User: The target is a bacterial DNA-binding response regulator.

Target sequence: MPNRAIRILLVDDHMVVRAGLAQVLGAKAGFTVVGEAESGEEALFLCHQHHPHVVLMDVRMQGMGGIGATEAIRKYHPDTRVIALSTFADGSVIAQLLAAGASGFLPKTVSAEDLVDAIKRVHGGETIVHSGPDSREPTQQAASPGDVKLSGQQRRVLALLTKGYTNGEIAAYLGLSLPTARYHVSAILLKLGVSNRAEAAALAERNRLVGEADF

Starting minibinder: QMSLEEFMDKFPDEPEKAAEAFGKEWDAKHGDDDEEDEEEYIATLKFLLRLMRFLYLEKLEKEQ

Structure prediction before any mutation:
């Protein structure tokens, strides 16, 4: 087992996500983040400069994109392994990435632990494909919707959802920015274990999760 | 082991600040509040929150 750290290049055009990844990987013994790129073109340049062992490659980027970048990196830097990260586990996209030479595919729903494990295994020569939900992530703790605990603000957001308010209208009503309102709507969907606003509203009305005091 | 909802309840300020920054970047790239993009937004938000939860648990472990 080599004594040196695994050298990682991060490629993602969302700066907040990239910063989070750098912090997580930088906290692990045995990893070193040697560079960060926001495009496939920049990633290819940094592979030449830093010779990373593993590239974490966001699939959906402007320009050449993650698939094109993977192909170019594998062609010009065959000792560099690529793990694709994507919000979707589309079989067609997975096949294209593997054909481009990717050594891994992970949906962005995987845990940080699974990401760390995949990097180690890919560096060790494995090809890793995760295409389904992460069964190791803890499930929602509430036994039923009526048992879900909502804060006062969460109850106000849910109440507005039952009235059909948009994220912009919720933001205006509560004195929040649009991004913050969107976050709270999404957090409620996650907490209730539902997939969309209509399900949340129906569930809230059926189970009396909000009342007049929440307006 | 702490779930995402437990993490968000116990530490509301940091996830909200991160999500606001992420959401501003998201809006600059996508423009409108498009329903077709909502699934991608939620999946990316979950990823960010899982990274933050991991960092919190690592920090808690080191303080012991």
């Amino acid at each position: 087992m080599p004594n040196r750290a695994i050298r990682i290049l991060l490629v993602d055009d969302h700066m907040v996500v990239r910063a989070g990844l750098a912090q997580v990987l930088g906290a692990k013994a045995g990893f070193t983040v040697v560079g960060e790129a926001e495009s496939g073109e920049e990633a290819l340049f940094l592979c030449h400069q830093h010779h990373p062992h593993v590239v974490l490659m966001d699939v959906r980027m402007q320009g050449m994109g993650g698939i094109g970048a993977t192909e170019a990196i594998r062609k010009y830097h065959p000792d560099t392994r690529v793990i694709a990260l994507s919000t979707f586990a589309d079989g067609s996209v997975i096949a294209q990435l593997l054909a481009a030479g990717a050594s891994g595919f992970l949906p962005k729903t995987v845990s940080a632990e699974d990401l760390v494990d995949a990097i180690k295994r890919v560096h060790g020569g494995e090809t890793i494909v995760h295409s389904g939900p992460d069964s190791r992530e803890p499930t929602q703790q509430a036994a039923s919707p009526g048992d879900v605990k909502l804060s006062g603000q969460q109850r106000r957001v849910l109440a507005l959802l039952t009235k059909g308010y948009t994220n912009g209208e919720i933001a205006a009503y509560l004195g929040l920015s649009l991004p913050t309102a969107r976050y709270h709507v999404s957090a409620i969907l996650l907490k209730l274990g539902v997939s969309n606003r209509a399900e949340a509203a129906a569930l809230a009305e059926r189970n009396r999760l909000v009342g007049e005091a929440d307006f | 082991q702490m779930s995402l909802e437990e993490f968000m309840d116990k530490f509301p300020d940091e996830p909200e600040k991160a999500a606001e920054a992420f959401g501003k970047e998201w809006d600059a790239k996508h423009g409108d509040d498009d329903e077709e993009d909502e699934e991608e937004y939620i999946a990316t938000l979950k990823f960010l929150l899982r990274l933050m939860r991991f960092l919190y648990l690592e920090k808690l472990e080191k303080e012991q």

Model: All structures and binding effects here are computed predictions, not measurements.

User: What does the binder swap Y41T do in the first round?

Model: Tyr41, in the binder's third helix, rests against target Arg182. Predicted affinity decreases, so the starting design remains the parent, the best so far. Threonine only grazes Arg182 and is probably too short to replace the ring.

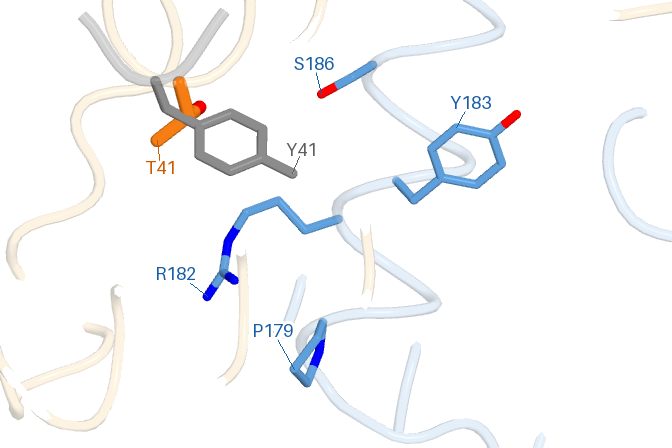
Y41T, with the old side chain gray, the new one orange, and target Pro179, Arg182, Tyr183 and Ser186 blue. Dashes in these pictures mark polar contacts in a single prediction; the text follows the consensus of the predictions, so the two can differ.

User: What about L45H, F47Q and L51M together?

Model: On the same helix, Leu45 touches target Tyr183, Phe47 meets target Val17, Leu21 and Lys108, and Leu51 covers target Gly20, Leu21 and Val24. Predicted affinity falls sharply, and the parent stays. No reliable bound arrangement emerges. Putting polar groups against largely hydrophobic surfaces may be the cause, though no single swap can be blamed.

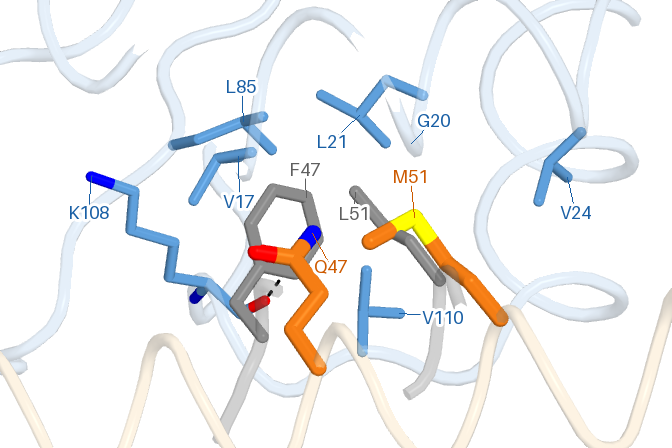
F47Q and L51M with target Val17, Gly20, Leu21, Val24 and Lys108.

User: And T44I?

Model: Thr44, also in helix three, just brushes target Val17 and Thr87. Predicted affinity rises, making this the new parent. Isoleucine sits firmly against Thr87, suggesting that its larger, nonpolar side chain fills spare room. Elsewhere, binder Trp26 reaches target Arg182, and binder Asp34 hydrogen-bonds to the backbone of target Asn167.

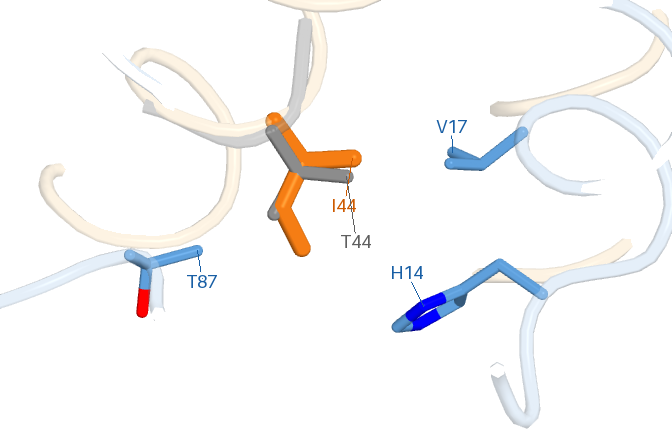
T44I with target His14, Val17 and Thr87.

User: How does G23A fare?

Model: Gly23, in helix two, lies at the edge of target Pro179. Predicted affinity is much lower, and the swap is dropped. The binder cannot be placed with confidence. Perhaps the helix passes too close to the target to accommodate even a methyl group.

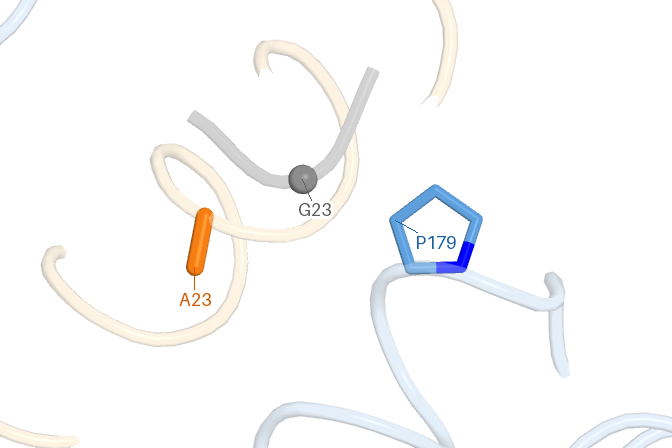
G23A laid onto the parent's pose, beside target Pro179.

User: What happens with E20S, E40K and A43L?

Model: Glu20 in helix two hydrogen-bonds to target Ser177. In helix three, Glu40 touches target Thr87 and Phe88, and Ala43 also meets Thr87. The set is predicted to be very harmful and is discarded. Its bound structure is uncertain. The charge reversal, a lost hydrogen bond or crowding could each contribute.

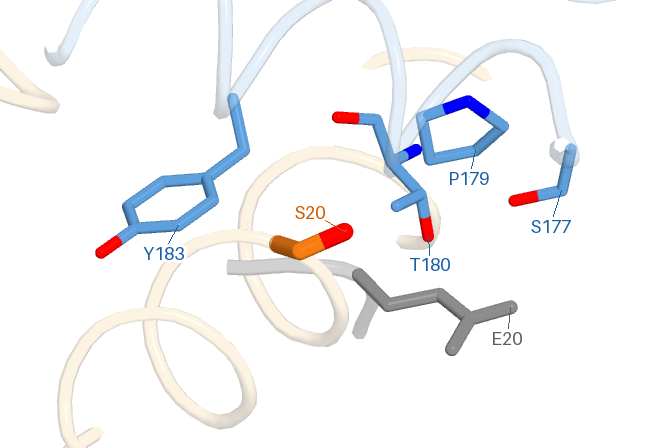
E20S laid onto the parent's pose, with target Ser177, Pro179, Thr180 and Tyr183.

User: And H30Y?

Model: His30, late in helix two, has no consistent contact with the target. Predicted affinity falls steeply, so histidine stays. There is no dependable model of the new complex, and the contacts do not explain the loss.

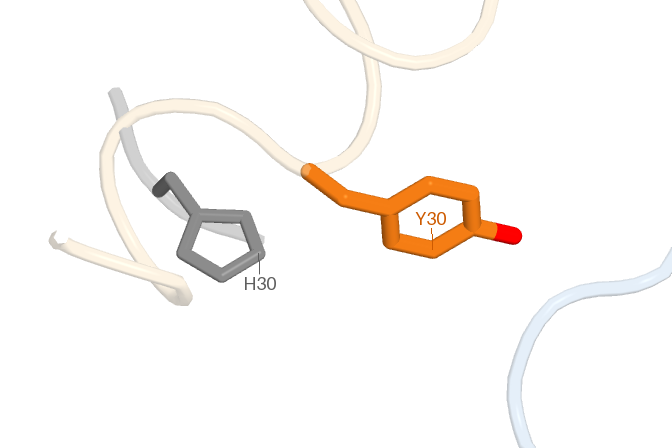
H30Y laid onto the parent's pose, with no target residue near enough to draw.

User: What comes of E16Q, Y41F and K46R?

Model: Glu16 in helix two touches target Thr180 and Tyr183 and hydrogen-bonds to target His184. In helix three, Tyr41 now meets target Arg182 and Ser186, and Lys46 lies against target Leu190. Predicted affinity is about the same, and the parent stands. Gln16 retains only Tyr183, Phe41 keeps Arg182, and Arg46 keeps Leu190. A new hydrogen bond from binder Glu20 to target Thr180 may offset the losses.

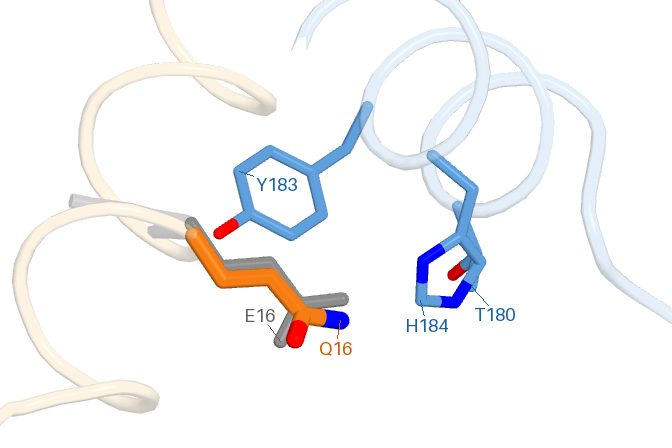
E16Q with target Thr180, Tyr183 and His184.

User: What does I42T do?

Model: Ile42, in helix three, contacts target Leu189 and Leu190. Predicted affinity increases, and the swap joins T44I in the parent. Threonine still touches Leu190 and adds a hydrogen bond to target Ser186, while binder Glu38 picks up Leu189. Having both a methyl and a hydroxyl probably suits this boundary between greasy and polar surface.

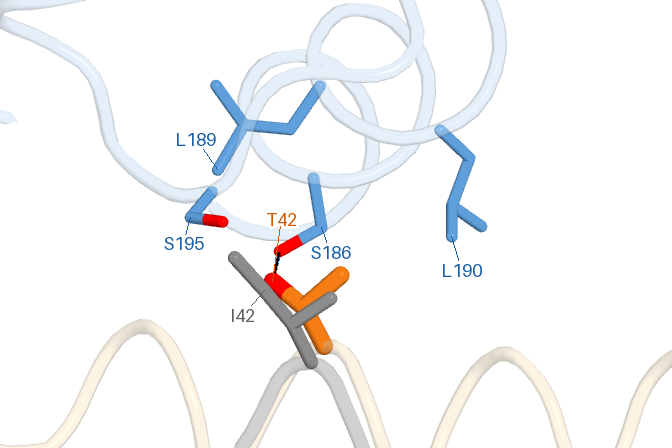
I42T with target Ser186, Leu189, Leu190 and Ser195.

User: How about E16Q, A19G and D32P?

Model: Glu16 touches target Tyr183 and hydrogen-bonds to target His184. Ala19, a helical turn along, also meets Tyr183, while Asp32 in the following loop skims target Leu178 and Arg182. Predicted affinity is higher, and all three carry forward.

Gln16 keeps Tyr183 but loses the hydrogen bond, Gly19 hardly reaches Tyr183, and Pro32 remains peripheral. Binder Glu20 and Lys24 gain contact with target Thr180 and Pro179, respectively. Glycine may let helix two settle closer, or proline may stiffen the loop, but this round cannot separate their effects.

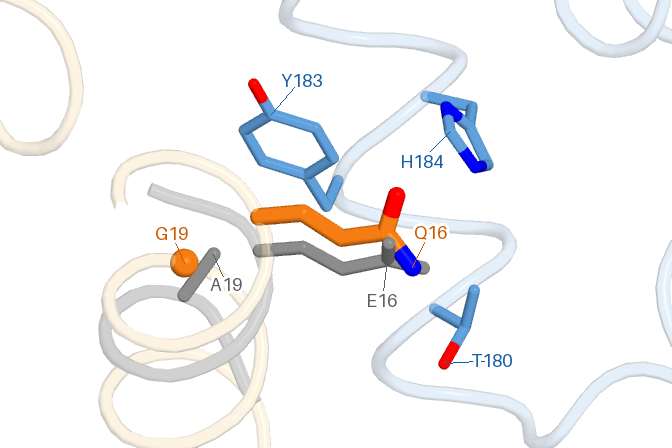
E16Q and A19G with target Thr180, Tyr183 and His184.

User: And L55V?

Model: Leu55, far along helix three, lies against target Gln23 and Val24. The swap is predicted to be harmless, but brings no gain and is not kept. Valine reaches both residues, so a smaller hydrophobic group seems sufficient.

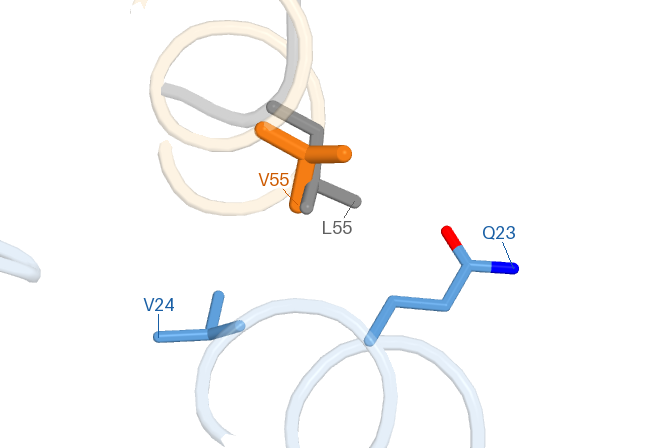
L55V with target Gln23 and Val24.

User: What about A43I?

Model: In this parent, Ala43 only brushes target Thr87. Predicted affinity holds steady, and alanine stays. Isoleucine makes fuller contact with target Thr87 and Phe88, so there appears to be room, though filling it earns nothing evident.

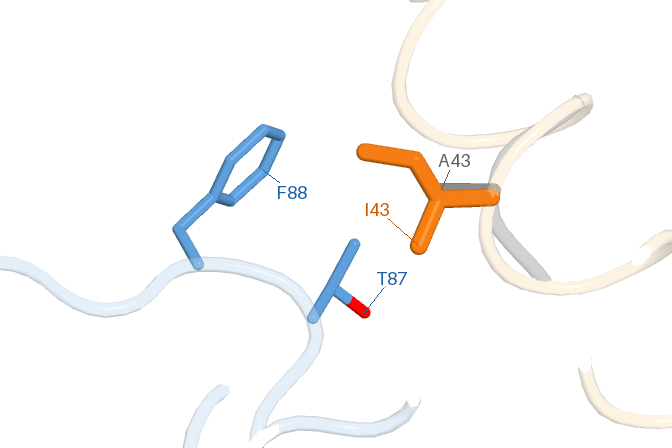
A43I with target Thr87 and Phe88.

User: What if Y41F, A43I and R50Q are combined?

Model: Tyr41 meets target Arg182 and Ser186, and Ala43 grazes target Thr87. Arg50, on the same helix, forms a salt bridge with target Glu137 and a hydrogen bond to the backbone of target Thr109. Predicted affinity is essentially unchanged, and so the parent remains.

Phe41 keeps both partners, and Ile43 meets target Thr87 and Phe88. Gln50 loses both polar links, and binder Arg53 also loses its bridge to Glu137. Either those links add little, as is common for salt bridges exposed to water, or the added packing compensates.

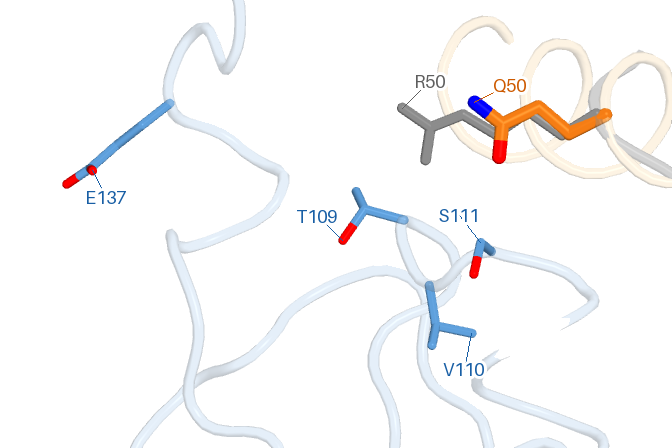
R50Q with target Thr109, Val110, Ser111 and Glu137.

User: How do F22L, K24L and L45T fare?

Model: In helix two, Phe22 covers target His14 and Val16, and Lys24 touches target Pro179. Leu45 rests on target Tyr183. Predicted affinity decreases greatly, and none is kept. All three positions lose those partners: Leu22 skims target Gln23, Leu24 skims target Val16 and Ala19, and Thr45 meets target Ser186. This suggests that helix two has shifted, though which swap drives it is unclear.

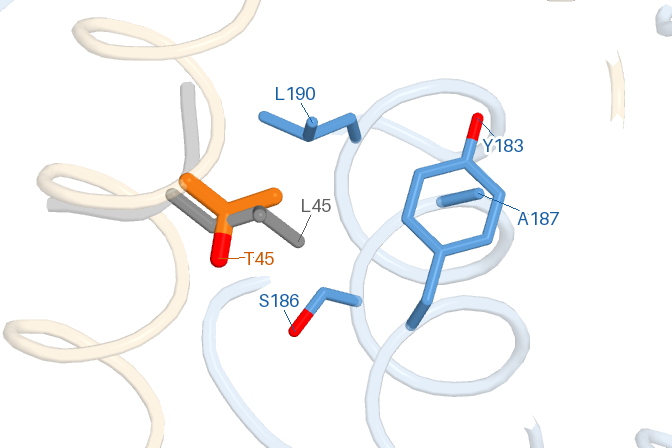
L45T with target Tyr183, Ser186, Ala187 and Leu190.

User: And A21G, E38R and E40D?

Model: Ala21 in helix two lightly contacts target Val16. Early in helix three, Glu38 touches target Leu189 and holds target Arg197 by a salt bridge and a hydrogen bond to its backbone, while Glu40 meets target Phe88. Predicted affinity is far lower, so the parent stays.

Arg38 finds no stable partner, whereas Gly21 and Asp40 keep the earlier contacts. Repulsion from Arg197 is a plausible cause, although binder Asp37 now bridges to it. Glycine might also loosen helix two, where Phe22 loses target Val16.

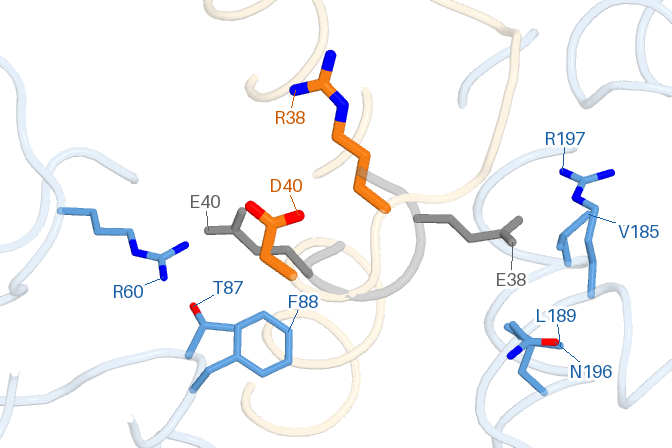
E38R and E40D with target Arg60, Thr87, Phe88, Leu189 and Arg197.

User: What does K46R do alone?

Model: Lys46 lies along target Leu190. Predicted affinity stays level, and lysine is retained. Arginine makes the same contact, probably because both offer the leucine a long hydrocarbon stem.

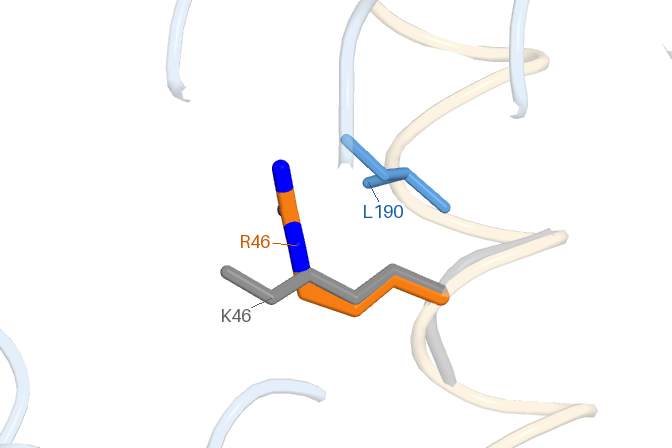
K46R with target Leu190.

User: And Y41F alone?

Model: Tyr41 sits against target Arg182 and Ser186. Removing its hydroxyl is predicted to be harmless, with no gain to displace the parent. Phenylalanine preserves both contacts. Given the loss with threonine, the ring appears to be what matters.

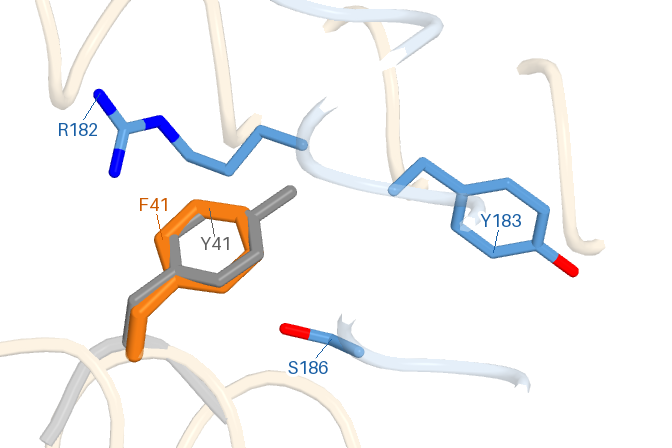
Y41F with target Arg182, Tyr183 and Ser186.

User: What about L4M, A18S and F54Y?

Model: Leu4 in helix one grazes target Glu137, and Ala18 in helix two grazes target Val16. Phe54 in helix three nestles among target Val24, Lys28, Ala112 and Glu113. Predicted affinity falls, and the set is dropped. Met4 has no lasting contact, Ser18 still brushes Val16, and Tyr54 hydrogen-bonds to Lys28 while keeping its other neighbors. Partly burying new hydroxyls may cost more than that bond returns, but no swap is isolated.

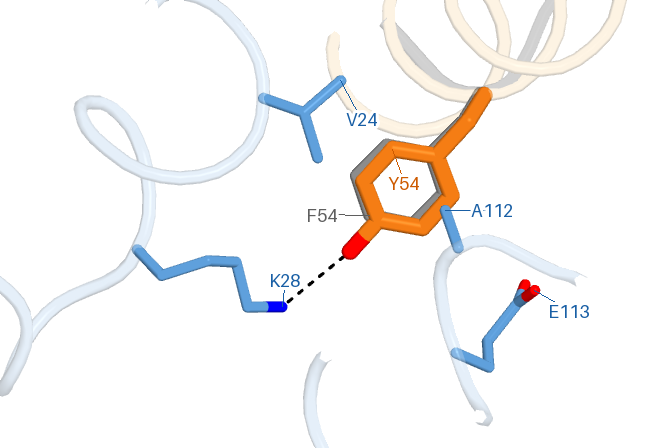
F54Y with target Val24, Lys28, Ala112 and Glu113.

User: Which design is best overall?

Model: It is the parent carrying E16Q, A19G, D32P, I42T and T44I. Its predicted affinity is much higher than the starting design's, and its interface is modelled with confidence.

Final sequence: QMSLEEFMDKFPDEPQKAGEAFGKEWDAKHGPDDEEDEEEYTAILKFLLRLMRFLYLEKLEKEQ

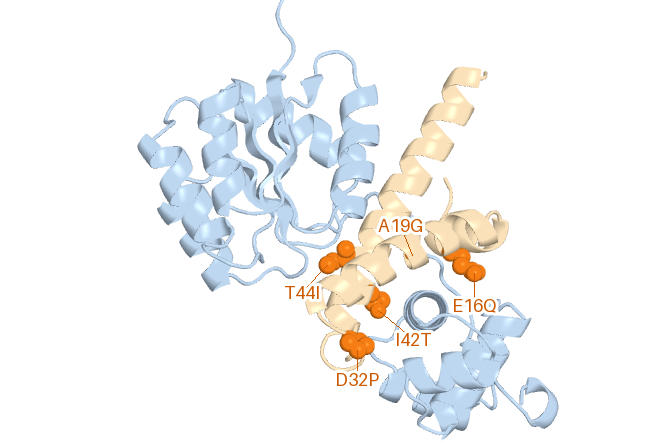
The final complex, with the target pale blue, the binder pale orange, and side chains that differ from the start as orange spheres.

User: What does this target want from a binder?

Model: The predictions favor a hydrophobic face on helix three, with binder Phe47, Leu48, Leu51, Phe54 and Leu55 covering the patch around target Val16, Val17, Leu21 and Val24. Binder Phe22 extends that cover, and binder Leu45 meets target Tyr183. Single swaps support isoleucine at binder position 44 against target Thr87, threonine at 42 to hydrogen-bond with target Ser186, and an aromatic ring at 41 against target Arg182.

Acidic binder residues pair with the target's positive charges in the model: Asp9 with Lys191, Asp27 with Arg182, Glu35 and Glu38 with Arg197, and Glu58 with Lys28. Binder Gln16, Gly19 and Pro32 are favored as a group, while Ile43, Arg46 and Val55 are merely tolerated.

The predictions disfavor alanine at binder position 23, tyrosine at 30 and threonine at 41. Less certainly, since the evidence comes from combined swaps, they argue against reversing the charge of binder Glu38 or Glu40, and against smaller or more polar replacements for binder Phe22, Leu45 and Phe47.